Designing a nanobody against a PTS EIIA type-4 domain protein

The target is a PTS EIIA type-4 domain-containing protein from Bacillota, and the sequence used here may be just one domain of it.

Target sequence: MEKFNIVIGTHGRFGEELVNSARMIAGALENVQCCSLLPEYSFEDYMKLADETMCTKEGFTIVLVDLYGGTPCNVFTVMSRKYHYPVLTGLNLPMLIDLYLKLSNMDEADLDEEALLRETMETLQTSCVHTNTQLES

Starting nanobody: QVQLVESGGALVQPGGSLRLSCAASGFTKPPRYARWYRQAPGKEREWVAGMYLSSGDASYEDSVKGRFTISRDDARNTVYLQMNSLKPEDTAVYYCNVQRLRGYWGQGTQVTVSS

Structure prediction before any mutation:
Amino acid sequence: MEKFNIVIGTHGRFGEELVNSARMIAGALENVQCCSLLPEYSFEDYMKLADETMCTKEGFTIVLVDLYGGTPCNVFTVMSRKYHYPVLTGLNLPMLIDLYLKLSNMDEADLDEEALLRETMETLQTSCVHTNTQLES
Amino acid sequence: QVQLVESGGALVQPGGSLRLSCAASGFTKPPRYARWYRQAPGKEREWVAGMYLSSGDASYEDSVKGRFTISRDDARNTVYLQMNSLKPEDTAVYYCNVQRLRGYWGQGTQVTVSS
């Protein structure tokens, strides 16, 4: 897709470092922006950061946050009534990379938001593997 | 090709009413969201109202709650902003934004509230 946005909301700079790691694997990630909740931020400071970020977004936008029920989750969920976007929790590296690559390679006409969200959640849920079990067999 | 055409902007006295229209054409699938923004001279564009087109659920900026109403006519692919009890501070160019995946903007319509 020519234009899409992934916005990442996390406690601390976790999202920024996750994006740095994803760039090592998947390239530039030009359509990804982070909203880091820093220790000095009030709830209102974070609300303002989120609003300033989202007010400029055009095109399909999806928000990924670290913790269900945390401040990034609550702020972006409430703000979705204003700017209209889905919000998913539990952000990890496989989830981010898979989502970015799917959106980057997808034609706009082929986007099915419900299917995309379901697939993204499945990637998250299946990303944990007990790898050394295979060595024991 | 998607096109949005706003209309209905005018010069009106304080306390007056206007209805803005935003006629949409060229969407191959139904749009999902509609929004109104405004921009006063020398100020940044600000969000005024928004609507989920599937449900009709609407949200408003605090300064316009109770005075402005966003609505739609699906048969005509048109979004409206009914503005009542207009004040001089409502003076601005009003823009509609309509989105399915990509958001599209109209060219704007001027609203001037002056005695």

The binding site consists mostly of loops, with some adjoining helix. It includes the target's N-terminus and its stretches from Lys57 to Phe60, Arg81 to His84, and Met106 to Glu113, a surface that mixes charged side chains, hydrophobic ones and accessible backbone. Residues are numbered sequentially along each chain, with no antibody numbering scheme. All structures and outcomes here come from computation, and none reflects a measured affinity. Each variant is made from the running best and compared with it, and every substitution is in the binder.

If Ala34Gly is introduced into CDR1, binding is predicted to weaken. Ala34 only grazes the target's His84, yet the glycine variant has no reliably modelled complex. So small a contact hardly explains this, although glycine may loosen the backbone next to binder Arg35, which hydrogen bonds to the target. The starting design remains the running best.

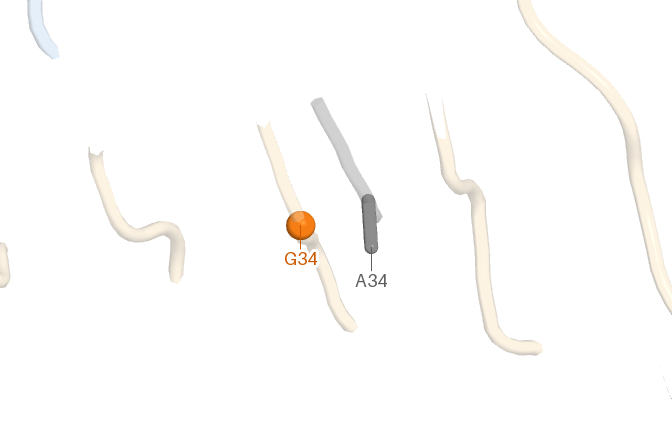
Ala34Gly, with no target residue near enough to draw; in the close-ups, the old side chain is gray, the new one orange and target residues blue. Here and below, any dashes link polar atoms that lie close in one sampled model; the text follows the consensus of the predictions, so the two can differ.

With Arg32Lys and Arg35Asn in CDR1 and Tyr52Met in CDR2, predicted binding goes down. In the running best, Arg32 forms a salt bridge with target Glu113, Arg35 hydrogen bonds to His84 and the Tyr83 backbone, and Tyr52 lies against His84 while bonding to the Ser80 backbone. The variant gives no dependable pose. Shorter side chains may fail to reach these partners, but no single substitution can be blamed, and all three are dropped.

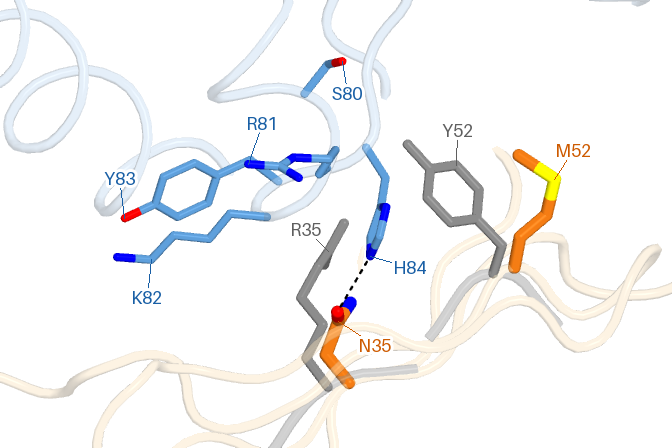
Arg35Asn and Tyr52Met beside target residues Ser80 to His84.

Under Tyr33Leu in CDR1, with Tyr52Asp and Ser59Pro in CDR2, the modelled interface becomes stronger. Leu33 and Asp52 both rest against target His84, as the tyrosines did, though the bond to Ser80 goes. Ser59 only brushed target Arg81, whereas Pro59 fits against Lys82 and His84.

The binder also shifts. Its Arg35 trades bonds with Tyr83 and His84 for one to the Lys57 backbone, its Asp57 bonds to His84, and its Gln99 reaches the Phe60 backbone, while its Ala58 lets go of Arg81. Proline's compact, rigid ring plausibly helps, but the credit belongs to the set. All three substitutions enter the running best.

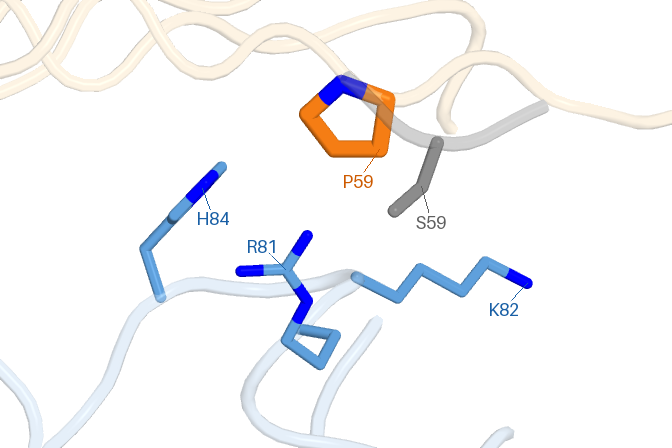
Ser59Pro with target Arg81, Lys82 and His84.

For Phe27Ser in CDR1, predicted affinity is much lower. Phe27 has only marginal contact with target Glu108, so the interface contacts do not explain why the serine variant lacks a credible pose. An aromatic residue here often supports the CDR1 loop from within, and that support may be lost. Phe27 stays.

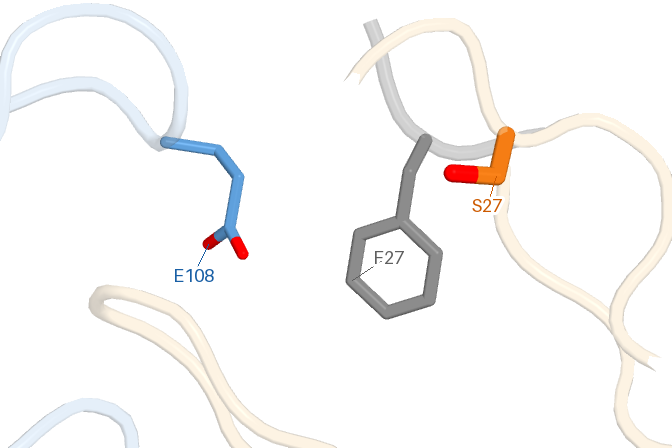
Phe27Ser near target Glu108, with the variant laid onto the earlier design's pose.

Taken alone, Pro59Trp is expected to bind far less tightly than the running best. Proline nestles against target Lys82 and His84, while tryptophan yields no trustworthy complex. Its large indole probably does not fit the same space, and proline's restraint on the backbone disappears too. Pro59 is retained.

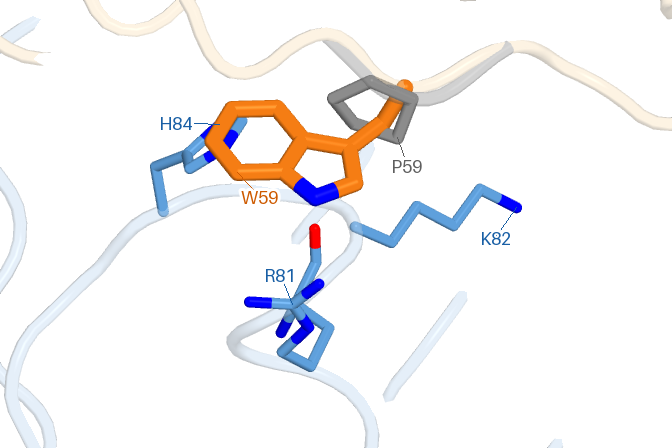
Pro59Trp overlaid on the earlier pose, with target Arg81, Lys82 and His84.

If Arg102His is introduced into CDR3, binding is predicted to improve. Arg102 lies against target Lys3 and bonds through its backbone to Glu108. Histidine preserves both contacts and also touches Met1. A mostly neutral ring may suit the positive surroundings of Lys3 and the N-terminus better than arginine does.

Elsewhere, binder Arg100 gains a bond to the Glu108 backbone, Gln99 settles against Phe60, and Arg35 switches from the backbone of Lys57 to that of Glu58. Binder Leu101 loses contact with Lys3. His102 is carried forward.

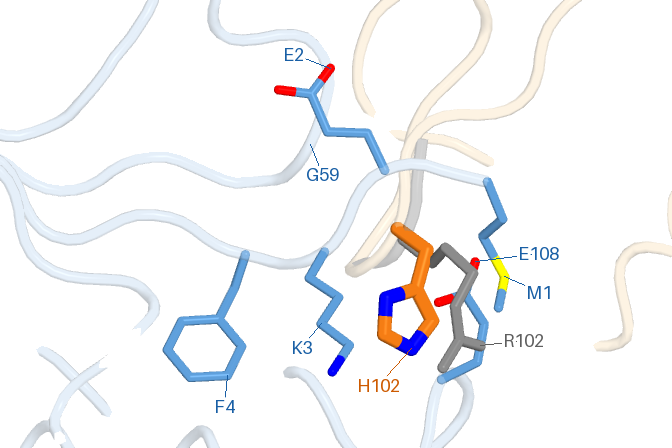
Arg102His with target Met1 to Phe4, Gly59 and Glu108.

With Asp57Tyr in CDR2, predicted binding falls sharply. The binder's Asp57 hydrogen bonds to target His84, and with tyrosine no convincing pose emerges. A bulky ring probably cannot reproduce the reach and geometry of the short carboxylate. The substitution is discarded.

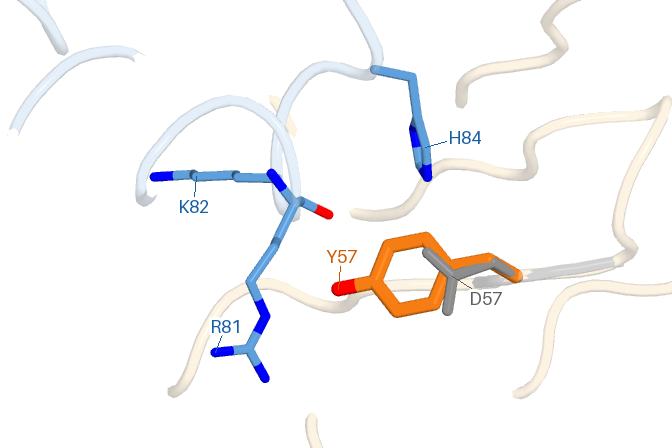
Asp57Tyr superimposed on the earlier pose, beside target Arg81, Lys82 and His84.

Under Asp57Met, the computed interface becomes weaker. Methionine leans on target Arg81 but gives up the His84 bond. In CDR3, His102 adds contact with Glu108 and Gly103 bonds to the Glu58 backbone, while Gln99 leaves Phe60 and Arg100 loses its Glu108 bond. A flexible chain seems easier to accommodate than tyrosine, but neither replaces aspartate's polar contact. Asp57 stays.

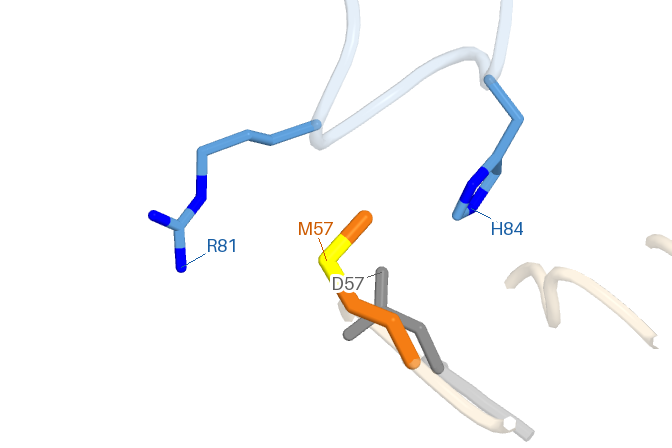
Asp57Met with target Arg81 and His84.

For Leu101Phe in CDR3, predicted affinity is much lower. Leu101 sits among target Phe60, Met106, Glu108 and Leu111, and its backbone bonds to Phe60 and Glu108. The phenylalanine variant cannot be placed with confidence. This largely hydrophobic niche may be too tight for a rigid ring, and leucine is kept.

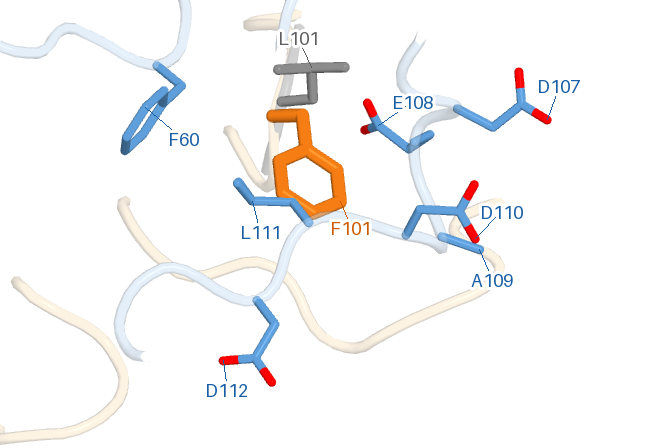
Leu101Phe laid onto the earlier pose, with target Phe60 and Asp107 to Asp112.

Taken alone, Leu101Met is expected to bind less tightly than the running best. Methionine reaches target Lys3, Phe4 and Leu103 and keeps the backbone bond to Phe60, but loses leucine's packing on Phe60 and its bond to Glu108. Binder Tyr104 gains a bond to Glu108, while Gln99, Arg100 and Gly103 lose contacts with Phe60, Leu111 and Glu2, respectively. Touching more residues need not mean fitting better, and leucine's branched shape seems to seat the loop more securely. Leu101 remains.

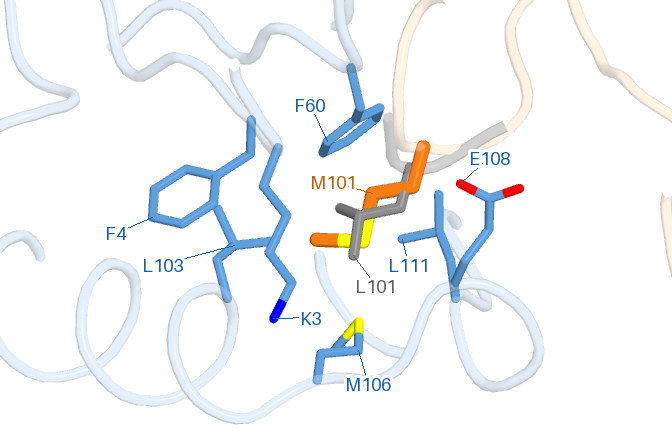
Leu101Met among target Lys3, Phe4, Phe60, Leu103, Met106, Glu108 and Leu111.

If Asn97Arg is introduced at the base of CDR3, binding is predicted to weaken greatly. Asn97 makes only glancing contact with target Glu58. Arginine could in principle pair with that acid, yet no reliable complex forms in the model. The contacts leave the cause open, though crowding is one possibility. Asn97 is kept.

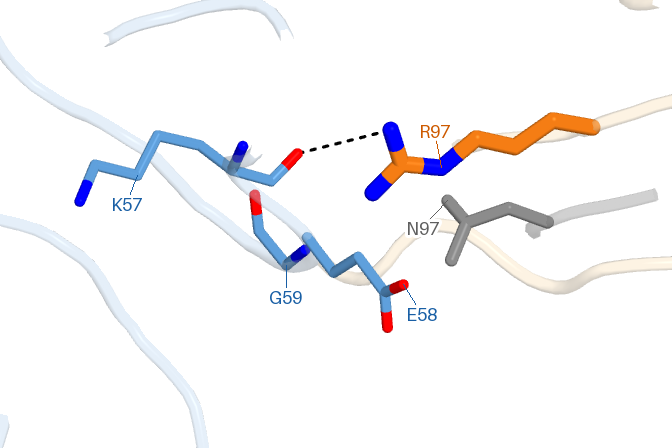
Asn97Arg beside target Lys57, Glu58 and Gly59.

With Lys29Arg, Asp57Glu and Leu101Thr, one in each CDR, predicted binding drops steeply. The original residues supply packing and a hydrogen bond at target Ala109, the bond to His84, and the fit beside Phe60, respectively. The variant has no dependable pose. Threonine may underfill leucine's niche and glutamate may overreach, but their effects cannot be separated from each other or from that of Arg29. None is adopted.

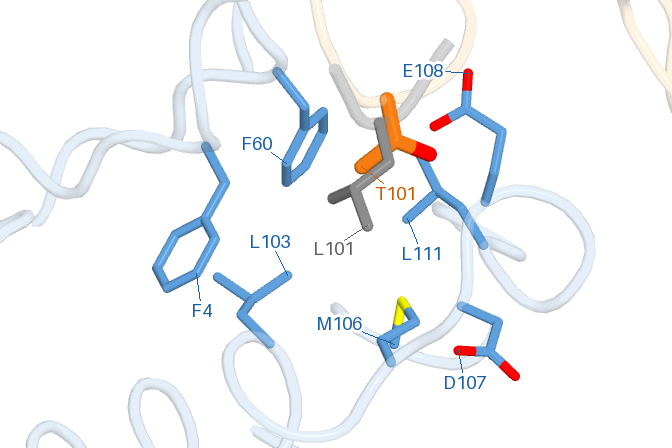
Leu101Thr overlaid on the earlier pose, with target residues including Phe4, Phe60, Met106 and Leu111.

Under Phe27Tyr, Pro59Leu and Gly103Thr, the modelled interface becomes much weaker. Phe27 skims target Glu108, Pro59 rests on Lys82 and His84, and Gly103 in CDR3 makes a backbone bond with Glu2. No credible pose survives the combination. Replacing proline and glycine alters backbone preferences in two loops, which may matter, but the individual costs are unknown. The running best is unchanged.

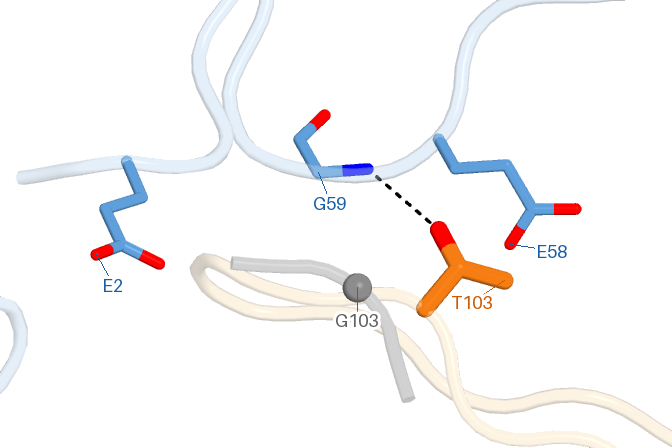
Gly103Thr with target Glu2, Glu58 and Gly59.

For Arg35Tyr in CDR1, predicted affinity is much lower. Arg35 lies along target Glu58 and bonds to its backbone, whereas the tyrosine variant finds no convincing placement. A long, flexible, positive side chain probably reaches the carbonyls here in a way that a stiff ring cannot. Arg35 stays.

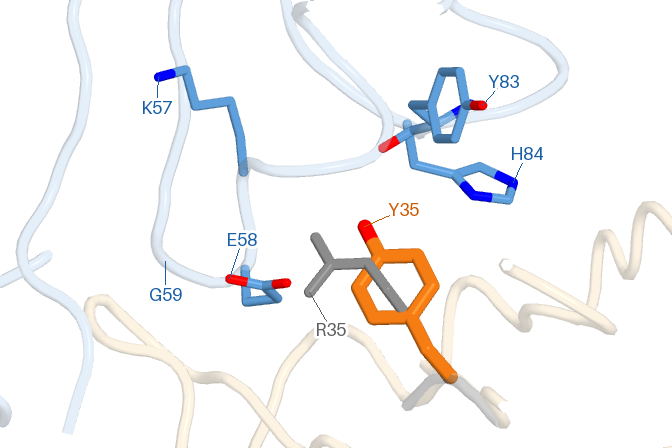
Arg35Tyr superimposed on the earlier pose, with target Lys57, Glu58, Gly59, Tyr83 and His84.

Taken alone, Asp52Leu in CDR2 is expected to bind far more tightly than the running best. Both side chains lie against target His84, but leucine presumably covers the ring without the cost of shielding a charge from water. Binder Arg32 gains contact with Phe60 and a bond to the His84 backbone, and Arg35 returns from the Glu58 backbone to that of Lys57. The Lys29 bond to Ala109 and the Gln99 contact with Phe60 are lost. Leu52 is carried forward.

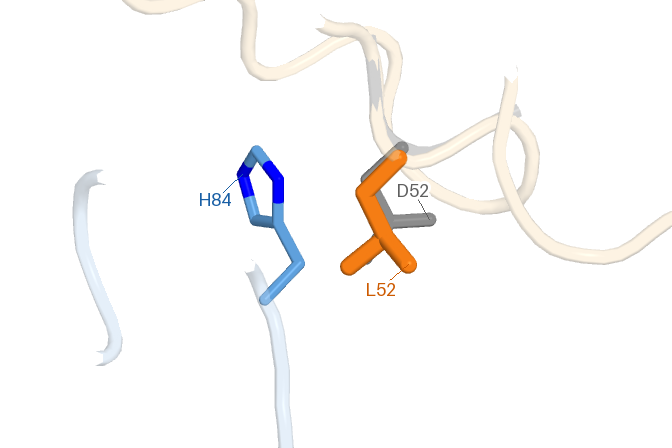
Asp52Leu against target His84.

This variant is the best overall and is predicted to bind far better than the start, with a confidently modelled interface. Its net substitutions are Tyr33Leu, Tyr52Leu, Ser59Pro and Arg102His.

Final nanobody: QVQLVESGGALVQPGGSLRLSCAASGFTKPPRLARWYRQAPGKEREWVAGMLLSSGDAPYEDSVKGRFTISRDDARNTVYLQMNSLKPEDTAVYYCNVQRLHGYWGQGTQVTVSS

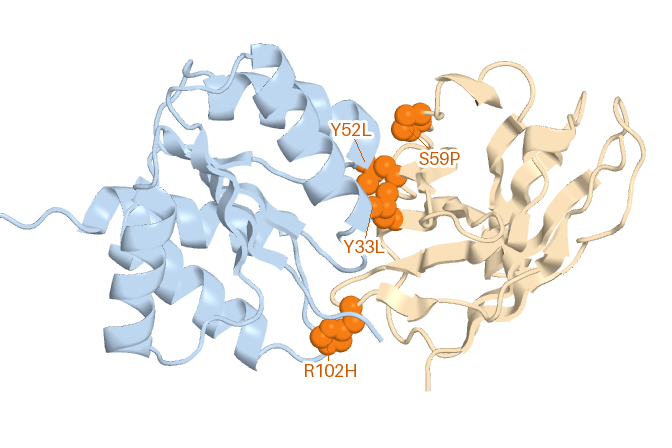
The final complex, with the target pale blue, the binder pale orange and side chains that differ from the start as orange spheres.

The predictions favor compact nonpolar side chains around target His84, supplied by binder Leu33, Leu52 and Pro59, with Asp57 providing a hydrogen bond. Leu52 has direct support from a single substitution, whereas Leu33 is never tested alone. In CDR3, they favor leucine at 101 for the niche near target Phe4 and Met106, histidine at 102 beside Met1 and Lys3, and intact backbone bonds to Glu2, Phe60 and Glu108. Binder Arg32, Arg35 and Arg100 add long polar side chains that reach the target backbone, and Arg32 also pairs with Glu113. Framework Tyr37, Trp47 and Trp105 contribute contacts but are untested.

The predictions argue against aromatic replacements at binder positions 35, 57, 59 and 101, methionine at 57 or 101, aspartate at 52, and arginine at 97 or 102. They also favor keeping Phe27 and Ala34, which hardly touch the target but may help hold the binder in shape.